# Refining a nanobody against a bacterial globin

The target is a bacterial globin domain-containing protein.

Target sequence: MRPEQIELVRKTFAKIQPVSYKAAEMFYRHLFETDPSLRQLFKRDIKKQGRMLMQMIDFAVKGLDDPEIILPAIQALGKRHVGYGVKEEHYETVGNALLWTLEQGLGDAFTLEVKEAWSEAYKLLAGVMIEAASGSKCT

Starting nanobody, numbered sequentially along the chain: EVQLVESGGGLVQPGRSLTLSCAASGFIYGILMAGWYRQAPGKQRELVAAIFREFTVYADSVKGRFTISRDNAKNSIYLQMNSLRPEDTALYYCAAMGEGERRTYWGQGTQVTVSS

The predicted pose of the binder on its target:
Amino acid sequence: MRPEQIELVRKTFAKIQPVSYKAAEMFYRHLFETDPSLRQLFKRDIKKQGRMLMQMIDFAVKGLDDPEIILPAIQALGKRHVGYGVKEEHYETVGNALLWTLEQGLGDAFTLEVKEAWSEAYKLLAGVMIEAASGSKCT
Amino acid sequence: EVQLVESGGGLVQPGRSLTLSCAASGFIYGILMAGWYRQAPGKQRELVAAIFREFTVYADSVKGRFTISRDNAKNSIYLQMNSLRPEDTALYYCAAMGEGERRTYWGQGTQVTVSS
């Protein structure tokens, strides 16, 4: 990612953080409307899962400034998701739901440049969002 | 000035336990995230464990044996290392990023040696 893209992601995420609970709710609602089969990957209390999701996104966004601290953690989370049966098509569906949620929350601030920056960031962050939703146990 | 000071390293036999401590100072708004990293001779530095609010991450090689924790009142980060193995031998670094900060701060490291 280019430095200007990292800054766009940080700035726009800061606008979402004050309403992070609502953003997480919108994300899960849209995700499950788009693909109901993804419910099998999510088992925890939705309210708690929403907090964990927002914390994991915040962790990932903060780590974009210094990838050395976060990159090994992202890789470890990605490996766990393969073990849980998460497929590449799931990453695309989750990414589209994230971009949709950001569009709703940012409105006019969700420019083409912002969308592009988040798309690039998502390729690095996909495992983090799915890990928050999966928890430590599978059903 | 931000400072991270690790302690608790040493020479131990396989199967034993150690607790590493990281005393943090100089974070005006508190610690946003923290972690333990290790570097064995001739290898790249690798994540051992990280903690961010309620979120924790562990390297596969230490999962189930090591536990990261923090004490906000003492501004300290801990790594409980149980069932130590020779492959855990490394220089262990504490790292942290403060609230409102854009950079990661690193400690000097504490040596852990697991040998018979």

Every structure and binding outcome here is a prediction from a modeled interface, not a measurement.

## Candidate 1: E54D, V57I and T104R

Making the replacements E54D, V57I and T104R in the starting binder weakens predicted binding. Originally, CDR2 residue E54 makes a backbone hydrogen bond to target Q55, and V57 rests against target A73 and L77. In CDR3, T104 hydrogen-bonds to target D66 and touches I69. The candidate has no reliable pose, and no single replacement can be blamed. The starting design remains the baseline.

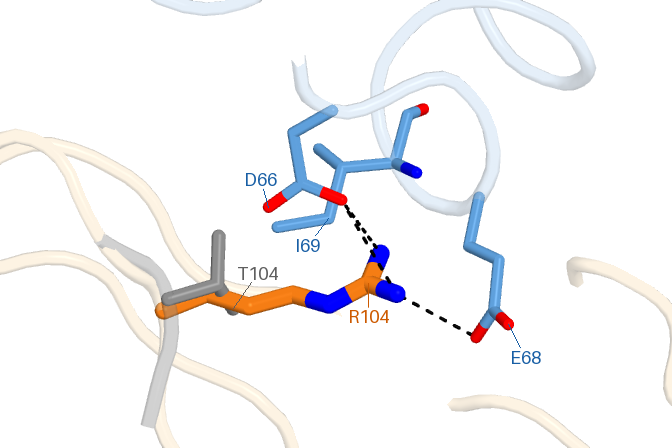
T104R near target D66, E68 and I69, with the old side chain gray, the new one orange and target residues blue. Throughout, dashed lines are the polar contacts of just the one model drawn; only those that persist from model to model count as bonds in the text.

## Candidate 2: R102G

With R102G in CDR3, predicted binding is weaker. The arginine forms a salt bridge with target E7 and lies against R10 despite their like charges. Glycine removes that side chain and may loosen the loop, though its placement is uncertain.

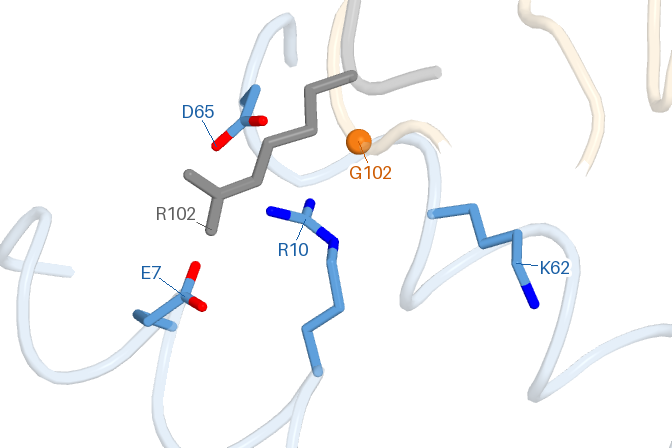
R102G beside target E7, R10, K62 and D65.

## Candidate 3: F52G, A95G and T104I

Combining F52G, A95G and T104I gives weaker predicted binding. In the baseline, the CDR2 ring of F52 covers target Q55, D58 and F59, while A95 in CDR3 grazes target I69. No dependable pose emerges. Losing either the ring or the T104 hydroxyl could contribute.

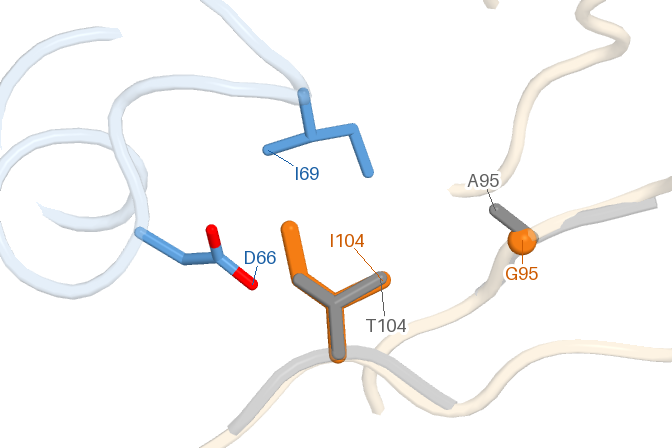
T104I and A95G laid onto the baseline pose, near target D66 and I69.

## Candidate 4: R53E

The CDR2 charge reversal R53E weakens predicted binding. Arginine lies against target Q55, whereas glutamate cannot be placed with confidence. Repulsion from nearby target D58 is a plausible cause.

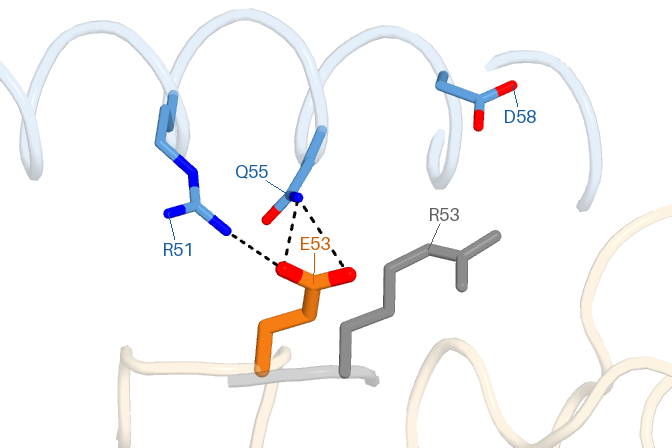
R53E with target R51, Q55 and D58.

## Candidate 5: L32Q, F55Y and T104V

Together, L32Q, F55Y and T104V make predicted binding weaker. In the baseline, L32 in CDR1 touches target K62, and F55 in CDR2 sits among hydrophobic target residues M52, M56, F59 and L77. The replacements add polarity at both sites and remove the hydroxyl at 104. Any of these might matter, and the new contacts are unresolved.

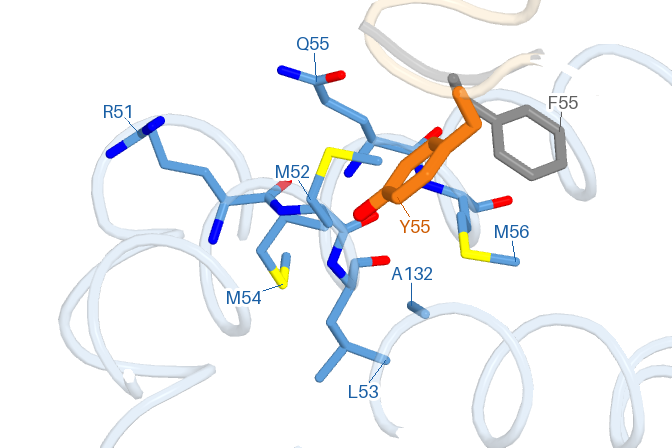
F55Y overlaid on the baseline pose, among target residues including M52, Q55 and M56.

## Candidate 6: R53K

The conservative replacement R53K strengthens predicted binding. Lysine keeps the contact with target Q55 and adds a salt bridge to D58, perhaps because its shorter side chain positions the charge well. Elsewhere, binder R102 gains a salt bridge to target D65, while framework R45 loses one to target E68. This candidate becomes the baseline.

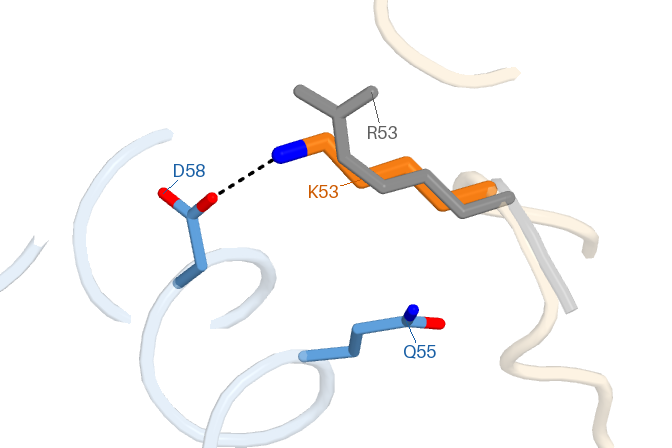
R53K beside target Q55 and D58.

## Candidate 7: F55T

After F55T, predicted binding is much weaker. The baseline phenylalanine nestles against target M56, F59 and L77 and makes a backbone hydrogen bond to Q55. Threonine yields no trustworthy pose and is probably too small and polar for this patch.

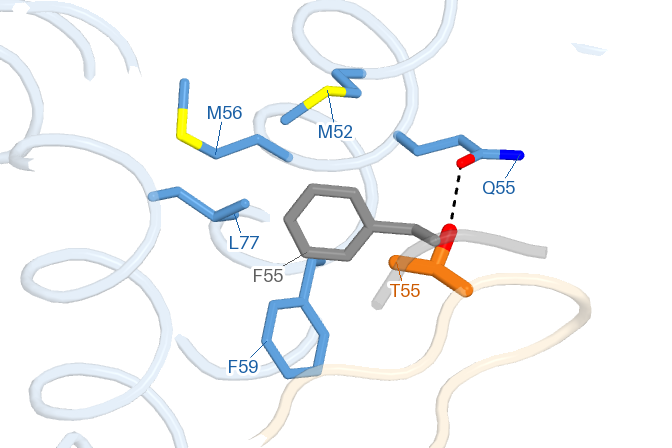
F55T among target M52, Q55, M56, F59 and L77.

## Candidate 8: F52K

F52K sharply weakens predicted binding. The ring had rested on target Q55, D58, F59 and K62, and the lysine's contacts are uncertain. Although lysine could in principle pair with D58, it lacks a flat packing surface and may be repelled by K62.

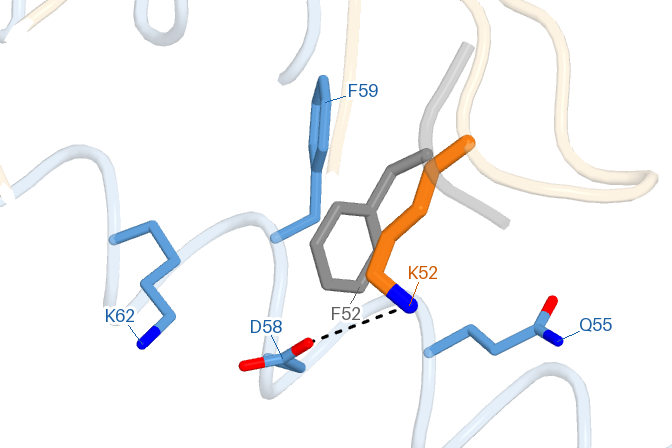
F52K with target Q55, D58, F59 and K62.

## Candidate 9: K53R, E54D and M97K

The candidate carrying K53R, E54D and M97K has weaker predicted binding. Arginine still pairs with target D58 but approaches the positive K62. The shorter D54 keeps only the backbone hydrogen bond to target Q55, giving up a second bond to it, a salt bridge to R51 and packing against M52. In CDR3, K97 exchanges methionine's glancing contacts for a position near target R10. Lost contacts and charge repulsion may both contribute.

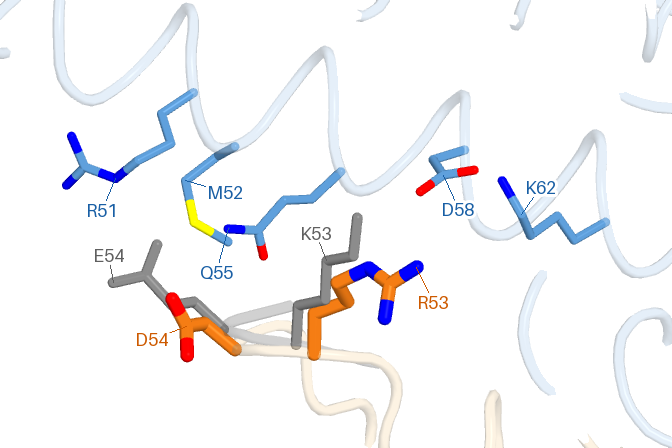
E54D and K53R near target R51, M52, Q55, D58 and K62.

## Candidate 10: R102Y

With R102Y, predicted binding is far weaker. The baseline arginine bridges to both E7 and D65 on the target. Tyrosine cannot be positioned reliably, and a bulky neutral ring probably suits this charged patch poorly.

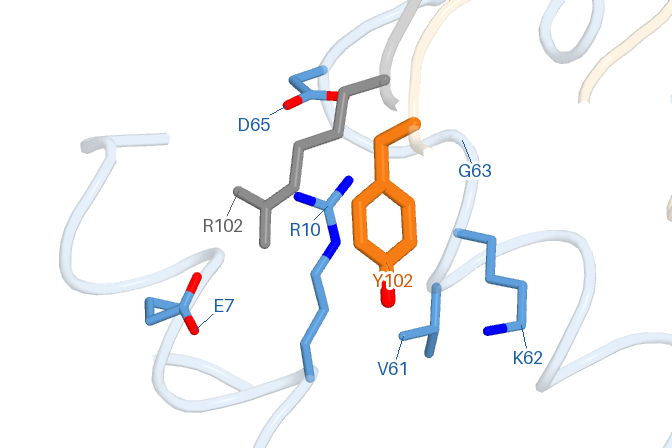
R102Y among target residues including E7, R10 and D65.

## Candidate 11: F55N

F55N leaves predicted binding much weaker. A small amide replaces the ring that contacts target M56, F59 and L77, and no clear pose results. As with threonine, this suggests a need for hydrophobic bulk.

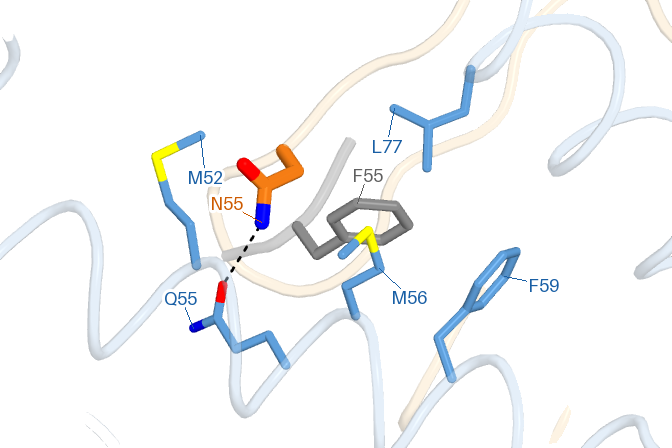
F55N with target M52, Q55, M56, F59 and L77.

## Candidate 12: R102K

R102K leaves predicted binding essentially unchanged. Lysine loses the salt bridges to target E7 and D65 and stays near R10, while binder M33 and F55 gain contacts with target I70 and Q55, respectively. Given the glycine and tyrosine results, a long, positive side chain may matter more than the particular bridges. The baseline keeps arginine.

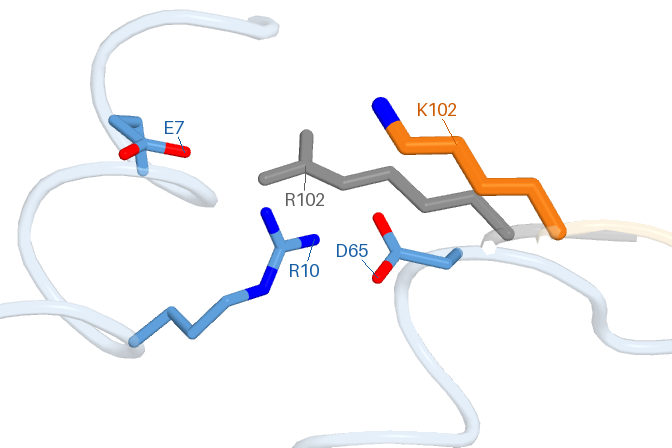
R102K beside target E7, R10 and D65.

## Candidate 13: T104R

On its own, T104R weakens predicted binding. Arginine trades threonine's hydrogen bonds to target D66 for salt bridges with D66 and E68, and binder R45 also pairs with E68 again. However, framework Y37 loses its hydrogen bond to the target I69 backbone, and binder R102 no longer packs against target D65. The long side chain may shift the interface at a cost that outweighs the new charge pairs.

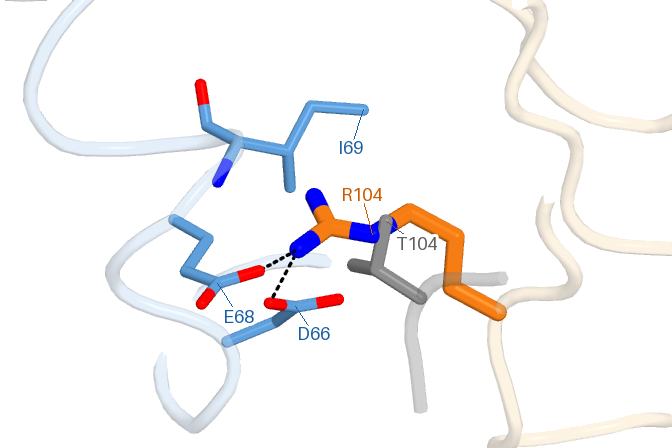
T104R with target D66, E68 and I69.

## Candidate 14: V57T

V57T makes predicted binding far weaker. Valine fits against target A73, A76 and L77, all nonpolar. Threonine has nearly the same shape, so the likely penalty is burying a hydroxyl there, although the candidate's pose is uncertain.

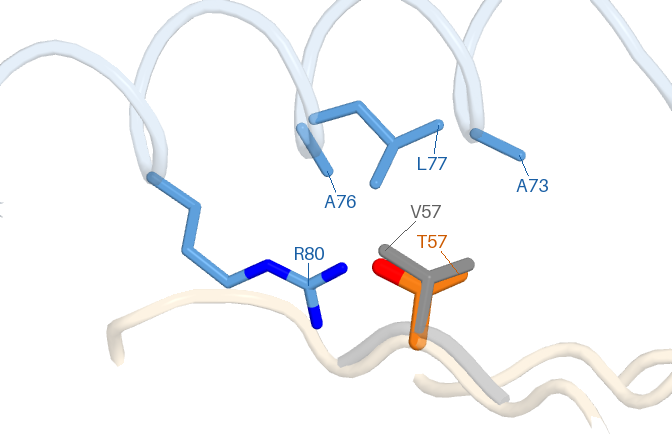
V57T laid onto the baseline pose, near target A73, A76, L77 and R80.

## Candidate 15: R103G

For R103G in CDR3, predicted binding is weaker. Arginine only brushes target D66, and glycine makes no lasting contact. Elsewhere, binder K53 loses its bridge to target D58 and binder F55 its backbone bond to target Q55, while framework R45 and D60 gain bridges to target E68 and K79. A more flexible loop may let the binder settle differently.

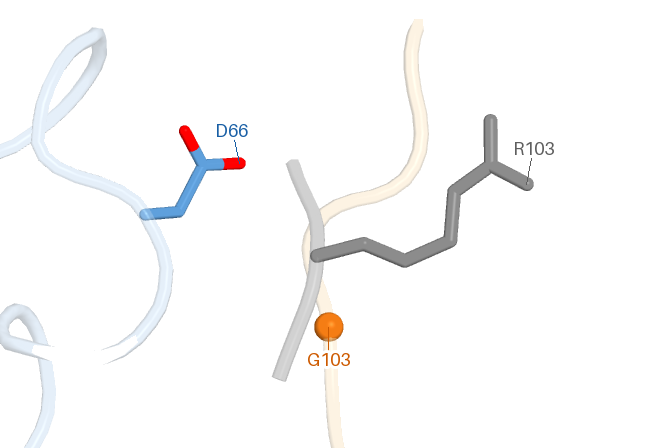
R103G near target D66.

## Candidate 16: E99Y

The CDR3 replacement E99Y greatly weakens predicted binding. Glutamate only skims target K62, and the tyrosine candidate has no reliable pose. The contacts do not explain so large an effect.

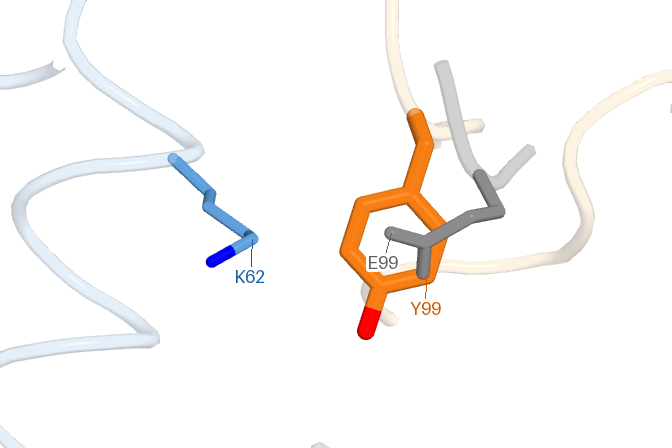
E99Y overlaid on the baseline pose, beside target K62.

## Candidate 17: F52H

With F52H, predicted binding is much stronger. Histidine preserves the packing against target Q55, D58 and F59, though not K62, and adds a hydrogen bond to D58. Binder K53 meanwhile loses its salt bridge to that aspartate. Unlike glycine or lysine, histidine offers both a flat ring and a polar partner, which probably suits this partly polar surface. This candidate, carrying R53K and F52H, becomes the baseline.

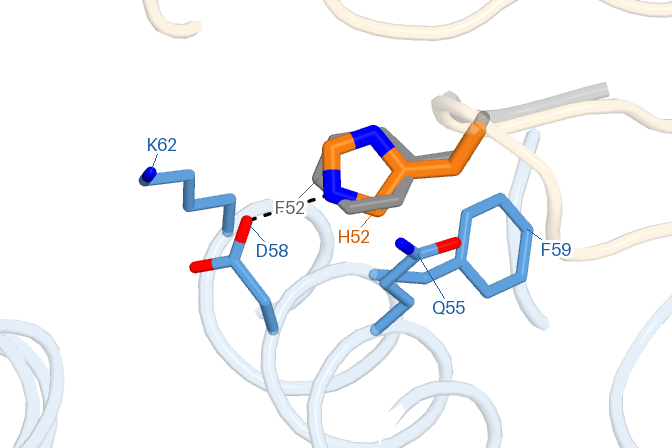
F52H with target Q55, D58, F59 and K62.

## Candidate 18: I28T, R103S and T104H

Adding I28T, R103S and T104H strengthens predicted binding. Position 28 in CDR1 has no stable target contact before or after, and S103 grazes target D66 as arginine did. H104 keeps threonine's hydrogen bonds to target D66 and its contact with I69, adds a hydrogen bond to E68, and packs against both acids. Binder M97 and W106 gain contacts with target D66 and I69, respectively, while binder M33 leaves I69. The contacts point toward histidine, but its contribution is not isolated. All three replacements are kept.

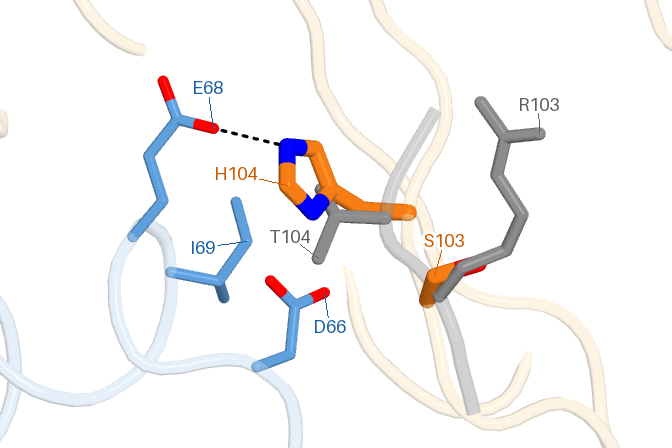
T104H and R103S near target D66, E68 and I69.

## The final design

Candidate 18 is the best overall. It carries I28T, F52H, R53K, R103S and T104H, its modeled interface is confident, and its predicted binding is much stronger than that of the starting design.

Final sequence: EVQLVESGGGLVQPGRSLTLSCAASGFTYGILMAGWYRQAPGKQRELVAAIHKEFTVYADSVKGRFTISRDNAKNSIYLQMNSLRPEDTALYYCAAMGEGERSHYWGQGTQVTVSS

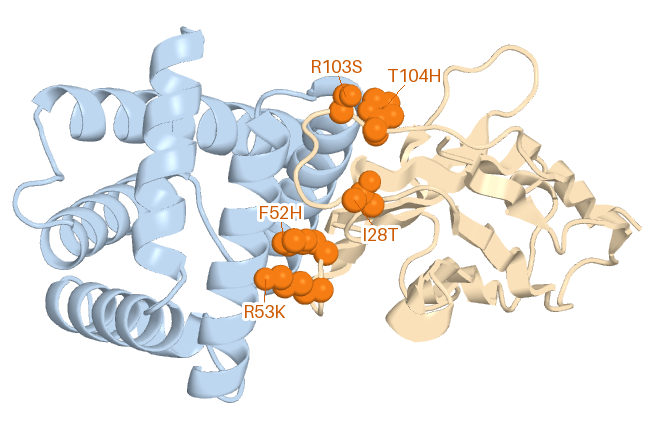
The final complex, with the target pale blue, the binder pale orange and side chains that differ from the start as orange spheres.

## What this target wants from a binder

The predictions favor a hydrophobic core in CDR2, with F55 against target M56, F59 and L77, and V57 against target A73, A76 and L77. Beside it, they favor a hydrogen-bonding ring, histidine, at binder position 52 facing target D58. Lysine is the preferred residue tested at 53, although its salt bridge is absent from the final model. The retained E54 reaches target R51 and Q55.

In CDR3, the predictions favor arginine or lysine at 102, near target E7 and D65. The best design presents histidine at 104 to target D66, E68 and I69, though that evidence comes from a combined change. Framework Y37, L47 and W106 add support along the target stretch from E68 to A73.

The predictions disfavor small polar residues at binder position 55, threonine at 57, lysine at 52, glutamate at 53, tyrosine at 99 or 102, glycine at 102 or 103, and arginine at 104. Extra salt bridges alone do not ensure stronger predicted binding: the largest gain comes from a replacement that keeps most of the existing packing while adding a hydrogen bond.